Scientist: The target is a U-box domain-containing protein from Pentapetalae, possibly just one domain of it: MLMWSHGRREREKASGFVGMGLVPLLLDIIVEGNKGICEKALGVLDVVCDSEEGKESARSDALTVPLVVKKILRVSELGTEFSVSILWKVVVGGNEGRVVEALELGAFQKLLVVLQVGCGEGTKDKVTELLKLMNAYRDKLDCFDSSMGFKFKQIKRP

The starting design is an 83-residue minibinder: MKSEEEKIKERKKRIYRILFLILAFALKTQFGGEFSDEDILEFFMKYLGDADPELIEEAFEEFKEIRKNPGDFYELIKEFRLQ

Computed backbone of the complex, before any changes:
């Protein structure tokens, strides 16, 4: 009896992120903030996404993927690292829709540029995994086209 | 009457305060007792880089009081959204 009640109480307490709307609030700050504020808010969101509740809240919010993809290479070196980390947490192990969404928003090309300009080893590992994941879905979607990599400029449809 | 520069500075302080409070809440609920309050403060200073130490200390004291009554944190989030 006491062990069951204690365990239930602990799980209910750990679900506070959704009840307080912390992820939507962080996304709002990121939308409206200057570069300094955005960098800090992205860092906080990255930490929040380490929890399962925070990660799931970010995954279910329609603004998460568009916003973090937009912020890659737009805020600061740290801002890019946080944006890549959040994107990695949201799409890796998530459903296919988030990967397709990121692809449609131009994440693949942005991630290639991140590798070209240089990044830390942890970020490089995340970028590499994201590119591999996205490449697998590009292959499935572009079955008519034999090119890989930068073929997006070759796909112009009337 | 507050100047435009003072209004911008006060808004920046409010945002940094709420970001610290969210970070502290996340670390405490996510990792339990492994993080002391001092560890959270240290982590926050690392993330802010250029933060005003006085502002961080004020937010840290506020976090300690809010932790005693989590309903106060919900009210702070709601109040922040209304601005």
């Amino acid at each position: 009896m006491l062990m069951w009640s204690h365990g239930r109480r602990e799980r209910e307490k750990a679900s506070g992120f959704v009840g307080m709307g912390l992820v939507p609030l962080l996304l709002d700050i990121i939308v409206e903030g200057n570069k300094g504020i955005c960098e800090k808010a992205l860092g906080v969101l990255d930490v929040v996404c380490d929890s399962e509740e925070g990660k799931e809240s970010a995954r279910s919010d329609a603004l998460t993927v568009p916003l973090v993809v937009k912020k890659i290479l737009r805020v600061s070196e740290l801002g890019t690292e946080f944006s890549v980390s959040i994107l990695w947490k949201v799409v890796v192990g998530g459903n296919e829709g988030r990967v397709v969404e990121a692809l449609e928003l131009g994440a693949f090309q942005k991630l290639l540029v991140v590798l070209q300009v240089g990044c830390g080893e942890g970020t490089k590992d995340k970028v590499t995994e994201l590119l591999k994941l996205m490449n697998a879905y590009r292959d499935k979607l572009d079955c008519f086209d034999s090119s890989m990599g930068f073929k997006f400029k070759q796909i112009k449809r009337p | 009457m507050k100047s435009e520069e003072e209004k911008i500075k006060e808004r920046k302080k409010r945002i940094y305060r709420i970001l610290f409070l969210i970070l502290a809440f996340a670390l405490k609920t996510q990792f339990g007792g492994e993080f002391s309050d001092e560890d959270i403060l240290e982590f926050f200073m690392k993330y802010l880089g250029d933060a005003d130490p006085e502002l961080i200390e004020e937010a840290f004291e506020e976090f300690k009081e809010i932790r005693k009554n989590p309903g106060d944190f919900y009210e702070l989030i709601k109040e922040f959204r209304l601005q």

What does the site look like?

Colleague: It is a mostly helical surface, where target Phe17, Met20, Leu22, Leu25, Ile37, Val44 and Val47 form a hydrophobic patch bordered by Glu32, Lys40 and Asp50. The binder lays its first helix across it, with further contacts from helix 2, the following loop and helix 4. Every structure and outcome here is a prediction, with no binding measurements behind it.

Scientist: Taking the best design so far as the parent each time, what happens with Ile15 to Thr and Gln30 to Val in helix 1, plus Ile66 to Met in helix 3?

Colleague: The variant ranks far lower, with no reliable placement on the target. In the parent, Ile15 rests on target Ile37, Gln30 meets target Asp50 and Ser51, and Ile66 has no lasting contact. A smaller, polar threonine may weaken the Ile37 contact, but the three effects cannot be separated.

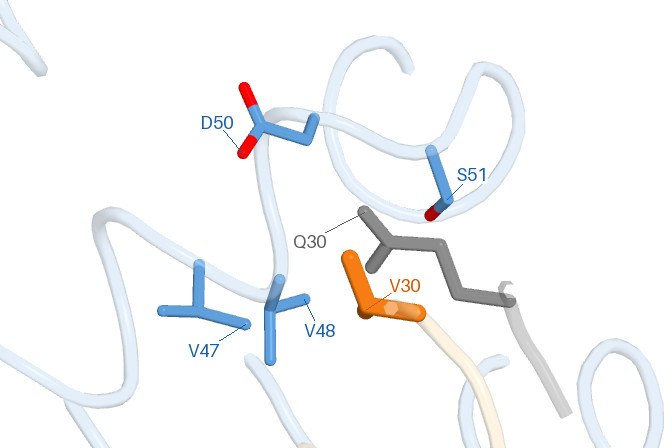
Gln30 to Val near target Val47, Asp50 and Ser51, with the old side chain gray, the new one orange and target residues blue. Dashes in these pictures mark polar contacts in a single prediction; the text follows the consensus of the predictions, so the two can differ.

Scientist: And Asp52 to Glu, in the loop after helix 2?

Colleague: That is expected to help, and it becomes the parent. Neither acid holds a steady contact, so the benefit seems indirect. The binder shifts, bringing Ile15 onto target Ile29 and Phe44 onto target Lys40, while Asp50 loses its salt bridge to that lysine.

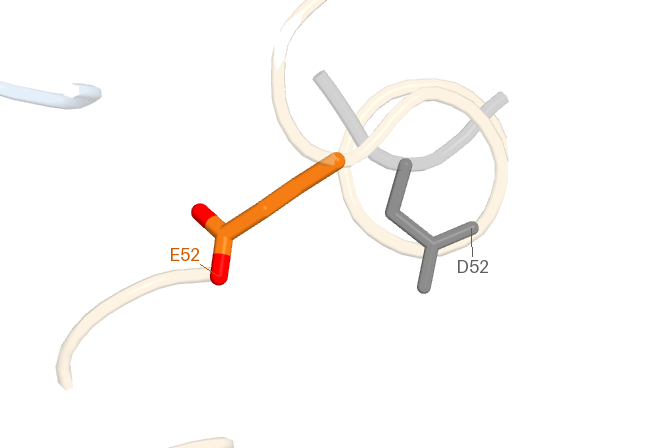
Asp52 to Glu, with the old binder laid onto the new pose and no target residue close enough to draw.

Scientist: What about Tyr74 to His in helix 4?

Colleague: It is predicted to be tolerated, without gain, so the parent stays. Tyrosine lies against target Ala14 and Met20, whereas the smaller histidine only grazes Met20. That packing apparently contributes little.

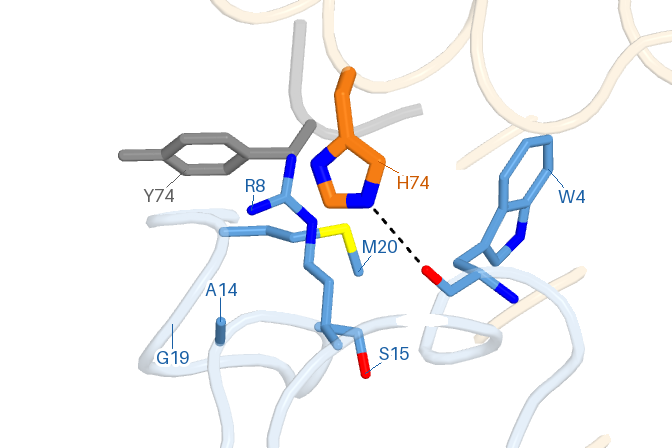
Tyr74 to His beside target Ala14 and Met20.

Scientist: Ala51 to Gly, in the loop?

Colleague: This variant is predicted to bind more tightly and is carried forward. Alanine brushes target Gly36 and glycine brushes target Lys40, which hardly explains it. Glycine allows more backbone conformations, so the loop may settle more comfortably.

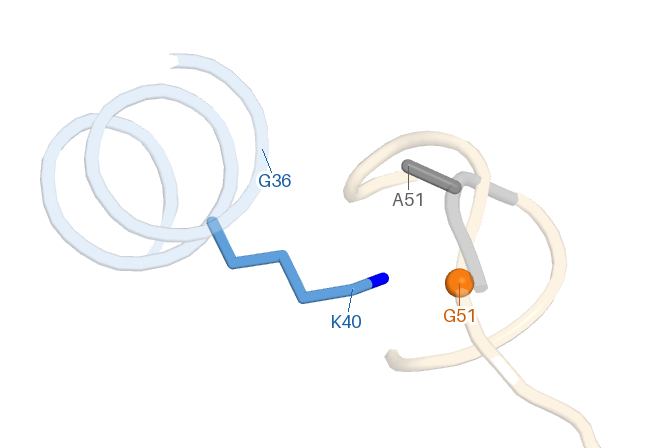
Ala51 to Gly near target Gly36 and Lys40.

Scientist: How does Gly49 to Glu fare in the same loop?

Colleague: It is predicted to be severely damaging. Gly49 makes a backbone hydrogen bond with target Lys40. Glutamate gives that up and presses against target Glu39, so repulsion between like charges is a likely cause.

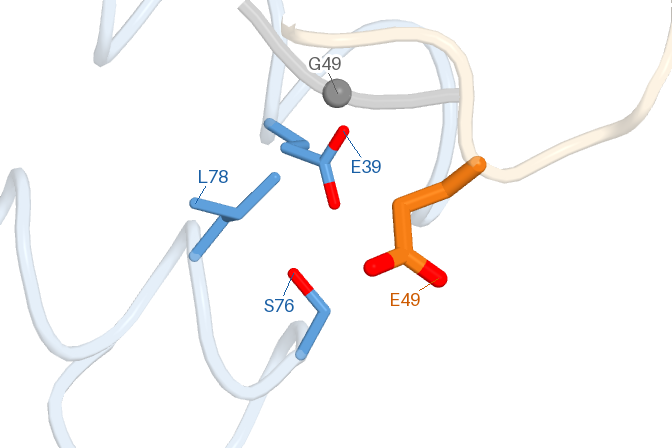
Gly49 to Glu near target Glu39, with the old binder laid onto the new pose.

Scientist: Ile22 to Ser, in helix 1?

Colleague: It ranks lower. Isoleucine nestles among target Leu22, Leu26 and Val44, while serine reaches only Leu26, and the binder shifts. A small polar group probably leaves this hydrophobic pocket underfilled.

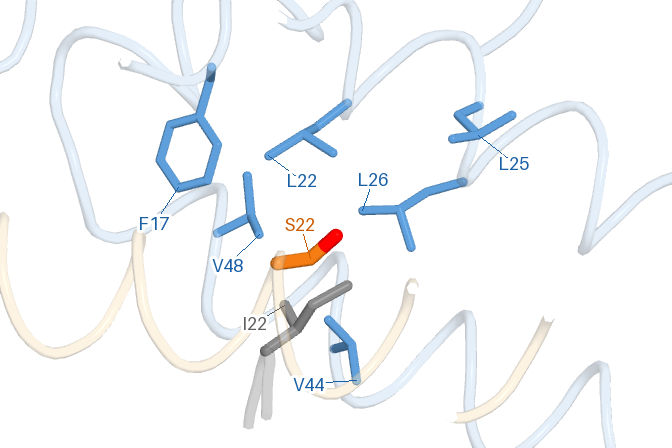
Ile22 to Ser among target Leu22, Leu26 and Val44.

Scientist: Suppose Phe25 to Ser in helix 1, Gly49 to Lys in the loop and Arg81 to Trp in helix 4 come together?

Colleague: They are expected to hurt badly, and no dependable pose emerges. In the parent, Phe25 covers target Gly16, Phe17, Met20 and Leu22, Gly49 bonds to target Lys40, and Arg81 hydrogen-bonds to the backbone of target Met20 and Gly21. Disturbing any of these could contribute.

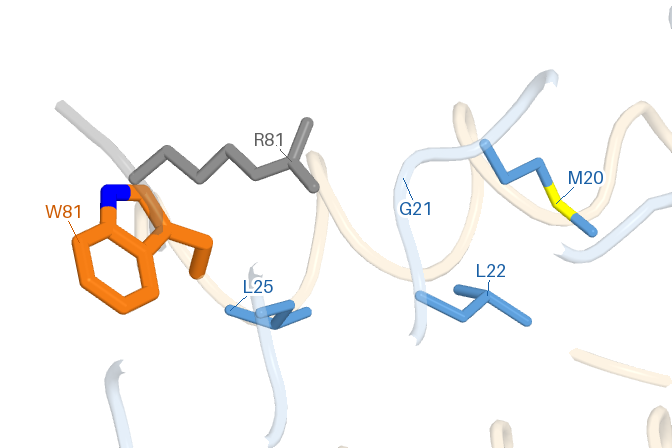
Arg81 to Trp near target Met20 and Gly21, with the variant laid onto the parent's pose.

Scientist: What of Ile56 to Met in helix 3, with Phe73 to Ile and Tyr74 to Trp in helix 4?

Colleague: That variant is predicted to bind far more weakly. Methionine lies closer against target Lys40, but positions 73 and 74 both let go of target Met20. Since histidine at 74 is tolerated with little contact, losing Phe73 or adding the bulky tryptophan may matter more, though neither is isolated.

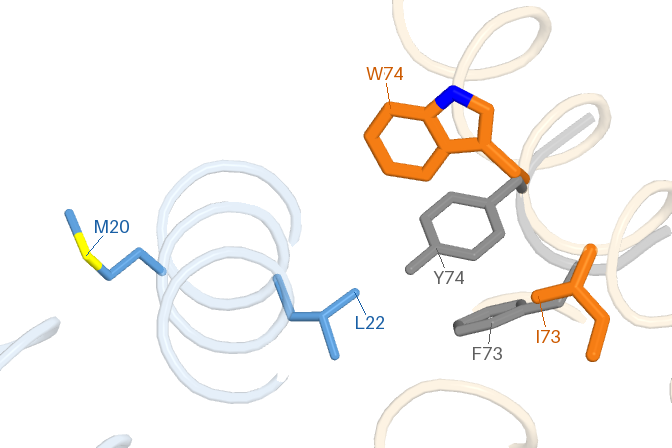
Phe73 to Ile and Tyr74 to Trp near target Met20 and Leu22.

Scientist: Gln30 to Pro, in helix 1?

Colleague: It is predicted to be damaging. Glutamine leans on target Asp50 and hydrogen-bonds to the backbone of target Ser51, and proline does neither. Lacking an amide hydrogen, proline may also distort the helix, which would fit binder Ala26 and Thr29 losing contacts nearby.

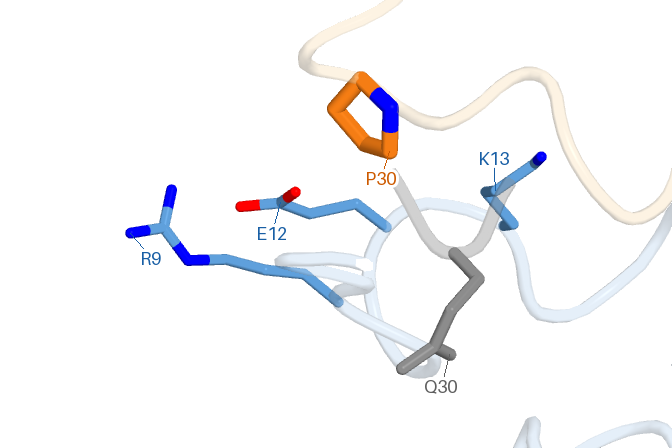
Gln30 to Pro near target Arg9, Glu12 and Lys13, with the old binder laid onto the new pose.

Scientist: And Arg11 to Thr in helix 1, Asp50 to Glu in the loop and Ile56 to Glu in helix 3?

Colleague: Together they rank much lower, and the pose becomes uncertain. Threonine cannot replace Arg11's salt bridge with target Glu32. Binder Asp50 and Ile56 only skim the target around Lys40, though a charge at 56 might unsettle the binder's own fold. The blame stays shared.

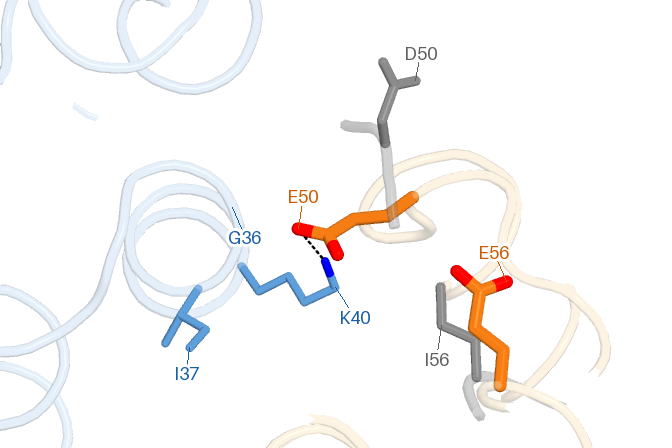
Asp50 to Glu and Ile56 to Glu near target Gly36, Ile37 and Lys40.

Scientist: Tyr74 to Leu?

Colleague: It ranks level with the parent, which is retained. Leucine sits on target Met20 as tyrosine does, so the aromatic ring appears unnecessary.

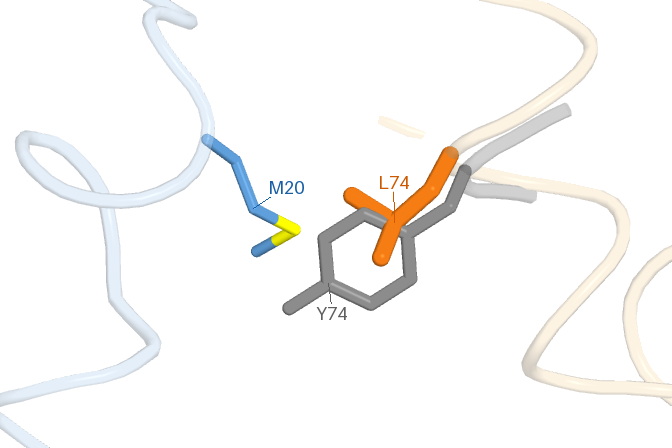
Tyr74 to Leu beside target Met20.

Scientist: How about Ile15 to Leu and Leu23 to Tyr in helix 1, with Phe44 to Leu in helix 2?

Colleague: The combination is predicted to be very damaging, leaving no trustworthy pose. The parent's Ile15 touches target Ile29 and Ile37, Leu23 touches target Val44 and Val47, and Phe44 lies along target Lys40. Tyrosine may be too large against the valines, but the other changes also reshape contacts.

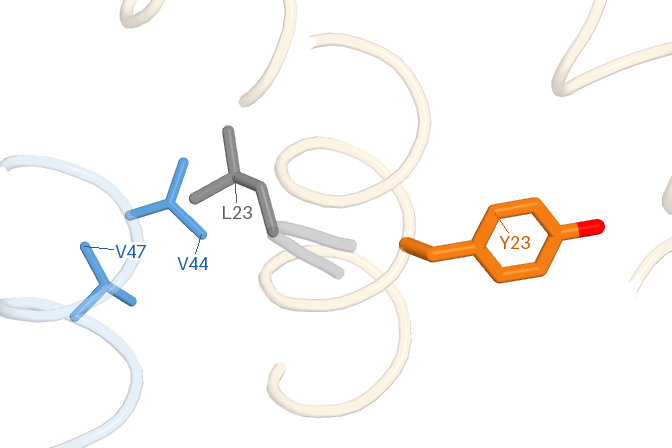
Leu23 to Tyr against target Val44 and Val47, with the variant laid onto the parent's pose.

Scientist: Leu48 to Asp, in the loop?

Colleague: It is predicted to be tolerated, but no better, so it is not kept. Leucine contacts target Lys40, Gly43 and Phe82, and aspartate holds none of them. Binder Phe43 picks up target Gly43 and Phe82, which may compensate.

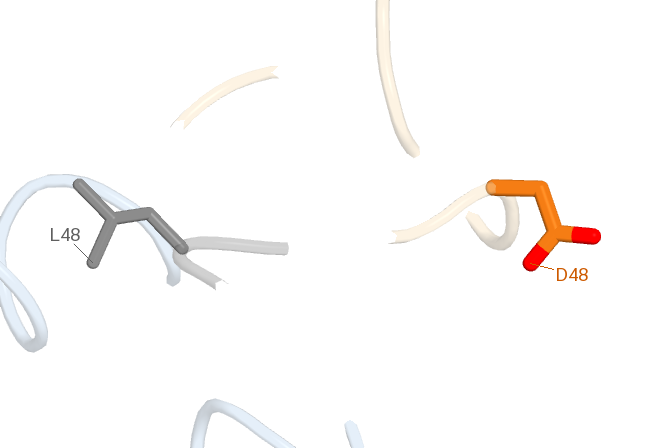
Leu48 to Asp, with the old binder laid onto the new pose and no target residue close enough to draw.

Scientist: What does Ala26 to Tyr do in helix 1?

Colleague: It is expected neither to help nor to hurt, and alanine stays. Alanine fits against target Phe17, Val47 and Val48. Tyrosine keeps Val48, reaches target Ser51 and hydrogen-bonds to target Glu53, but binder Phe25 and Thr29 lose contacts. Gains and losses seem to cancel.

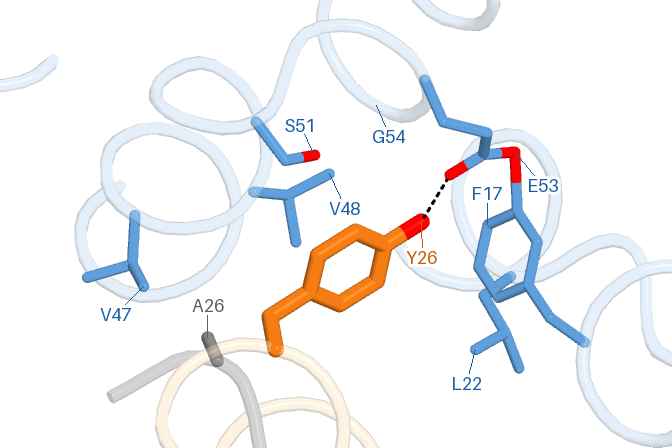
Ala26 to Tyr among target Phe17, Val48, Ser51 and Glu53.

Scientist: And Tyr74 to Gly?

Colleague: That ranks about the same, leaving the parent in place. Glycine scarcely reaches target Met20, while binder Arg81 gains a salt bridge with target Asp28. Even without a side chain, position 74 seems to cost little.

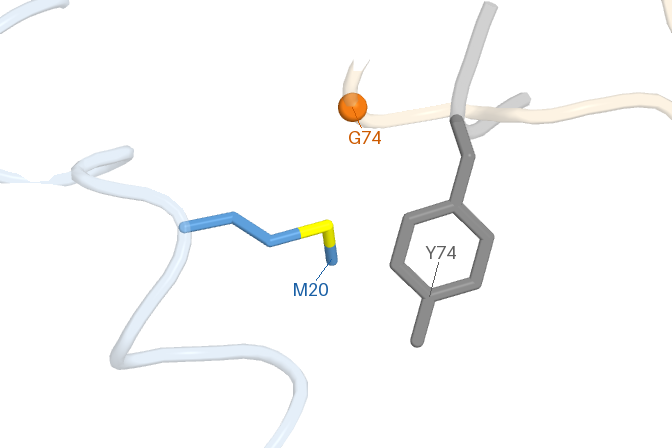
Tyr74 to Gly beside target Met20.

Scientist: Take Phe25 to Gly in helix 1, Leu48 to Phe in the loop and Phe80 to Met in helix 4.

Colleague: Predicted binding is much weaker. Phenylalanine at 48 keeps leucine's packing partners, but glycine abandons the patch around target Phe17, and Met80 loses target Ile29 and only grazes target Leu25. Reduced hydrophobic cover is a plausible cause, though no single change can be blamed.

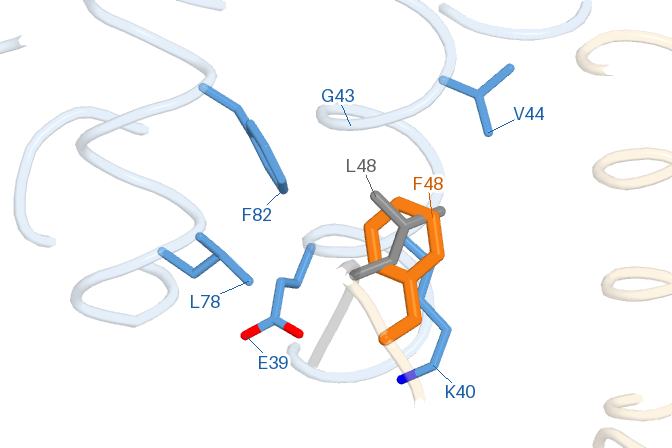
Leu48 to Phe near target Lys40, Gly43 and Phe82.

Scientist: Ile22 to Lys?

Colleague: It is expected to hurt greatly, with no credible pose. Lysine would bury a charge among target Leu22, Leu26 and Val44. Together with the serine result, this suggests that the pocket needs a nonpolar occupant.

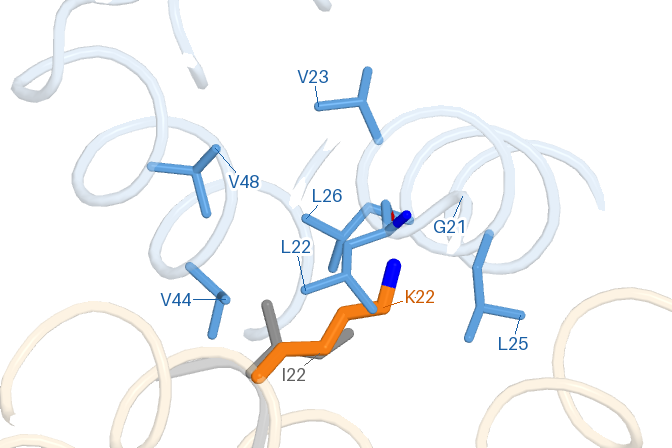
Ile22 to Lys among target Leu22, Leu26 and Val44, with the variant laid onto the parent's pose.

Scientist: What about Phe25 to Leu and Gln30 to Val in helix 1, with Tyr47 to Arg in helix 2?

Colleague: This is predicted to be advantageous, and all three are kept. Leucine retains only target Phe17 from phenylalanine's contacts. Valine trades glutamine's hydrogen bond for packing against target Val47, Asp50 and Ser51, and arginine, like tyrosine, just brushes target Leu78 and Phe82. Valine's nonpolar contact may help, but it also appears in a much lower-ranking variant and is never tried alone.

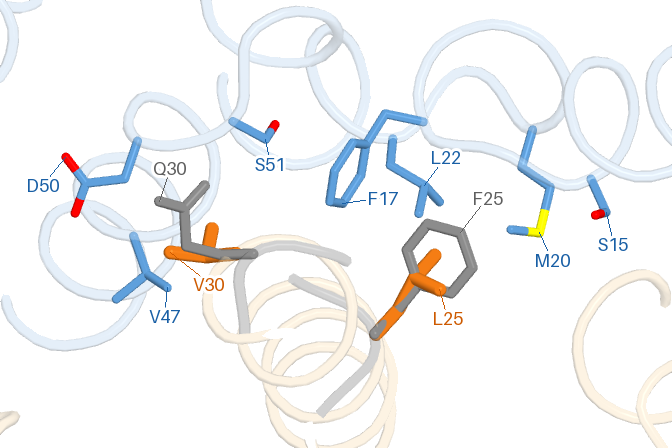
Phe25 to Leu and Gln30 to Val near target Phe17, Val47, Asp50 and Ser51.

Scientist: Which design is best overall?

Colleague: That one, carrying Phe25 to Leu, Gln30 to Val, Tyr47 to Arg, Ala51 to Gly and Asp52 to Glu. It ranks far higher than the start, with a confidently predicted interface: MKSEEEKIKERKKRIYRILFLILALALKTVFGGEFSDEDILEFFMKRLGDGEPELIEEAFEEFKEIRKNPGDFYELIKEFRLQ

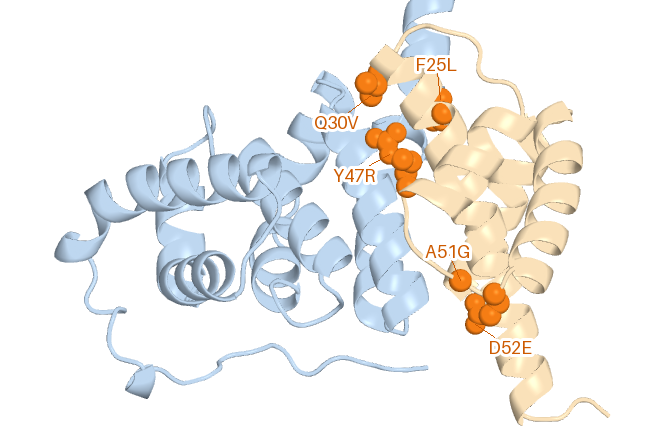
The final complex, with the target pale blue, the binder pale orange and side chains that differ from the start as orange spheres.

Scientist: So what does this target want from a binder?

Colleague: The predictions favor a hydrophobic face on helix 1, most clearly Ile22 in the pocket of target Leu22, Leu26 and Val44. Binder Ile15, Leu19, Leu25 and Val30 extend that face, while Phe73 and Phe80 cover target Met20 and Leu25. At the edges, binder Arg11 pairs with target Glu32 and Arg81 bonds to the target backbone. Those supporting roles rest on contacts and combined changes, so they are less certain.

In the loop by target Lys40, the predictions favor glycine at 49 and 51 and glutamate at 52. Binder positions 26, 48 and 74 accept quite different side chains. They disfavor polar or charged residues at 22, proline at 30, and an acid at 49 facing target Glu39.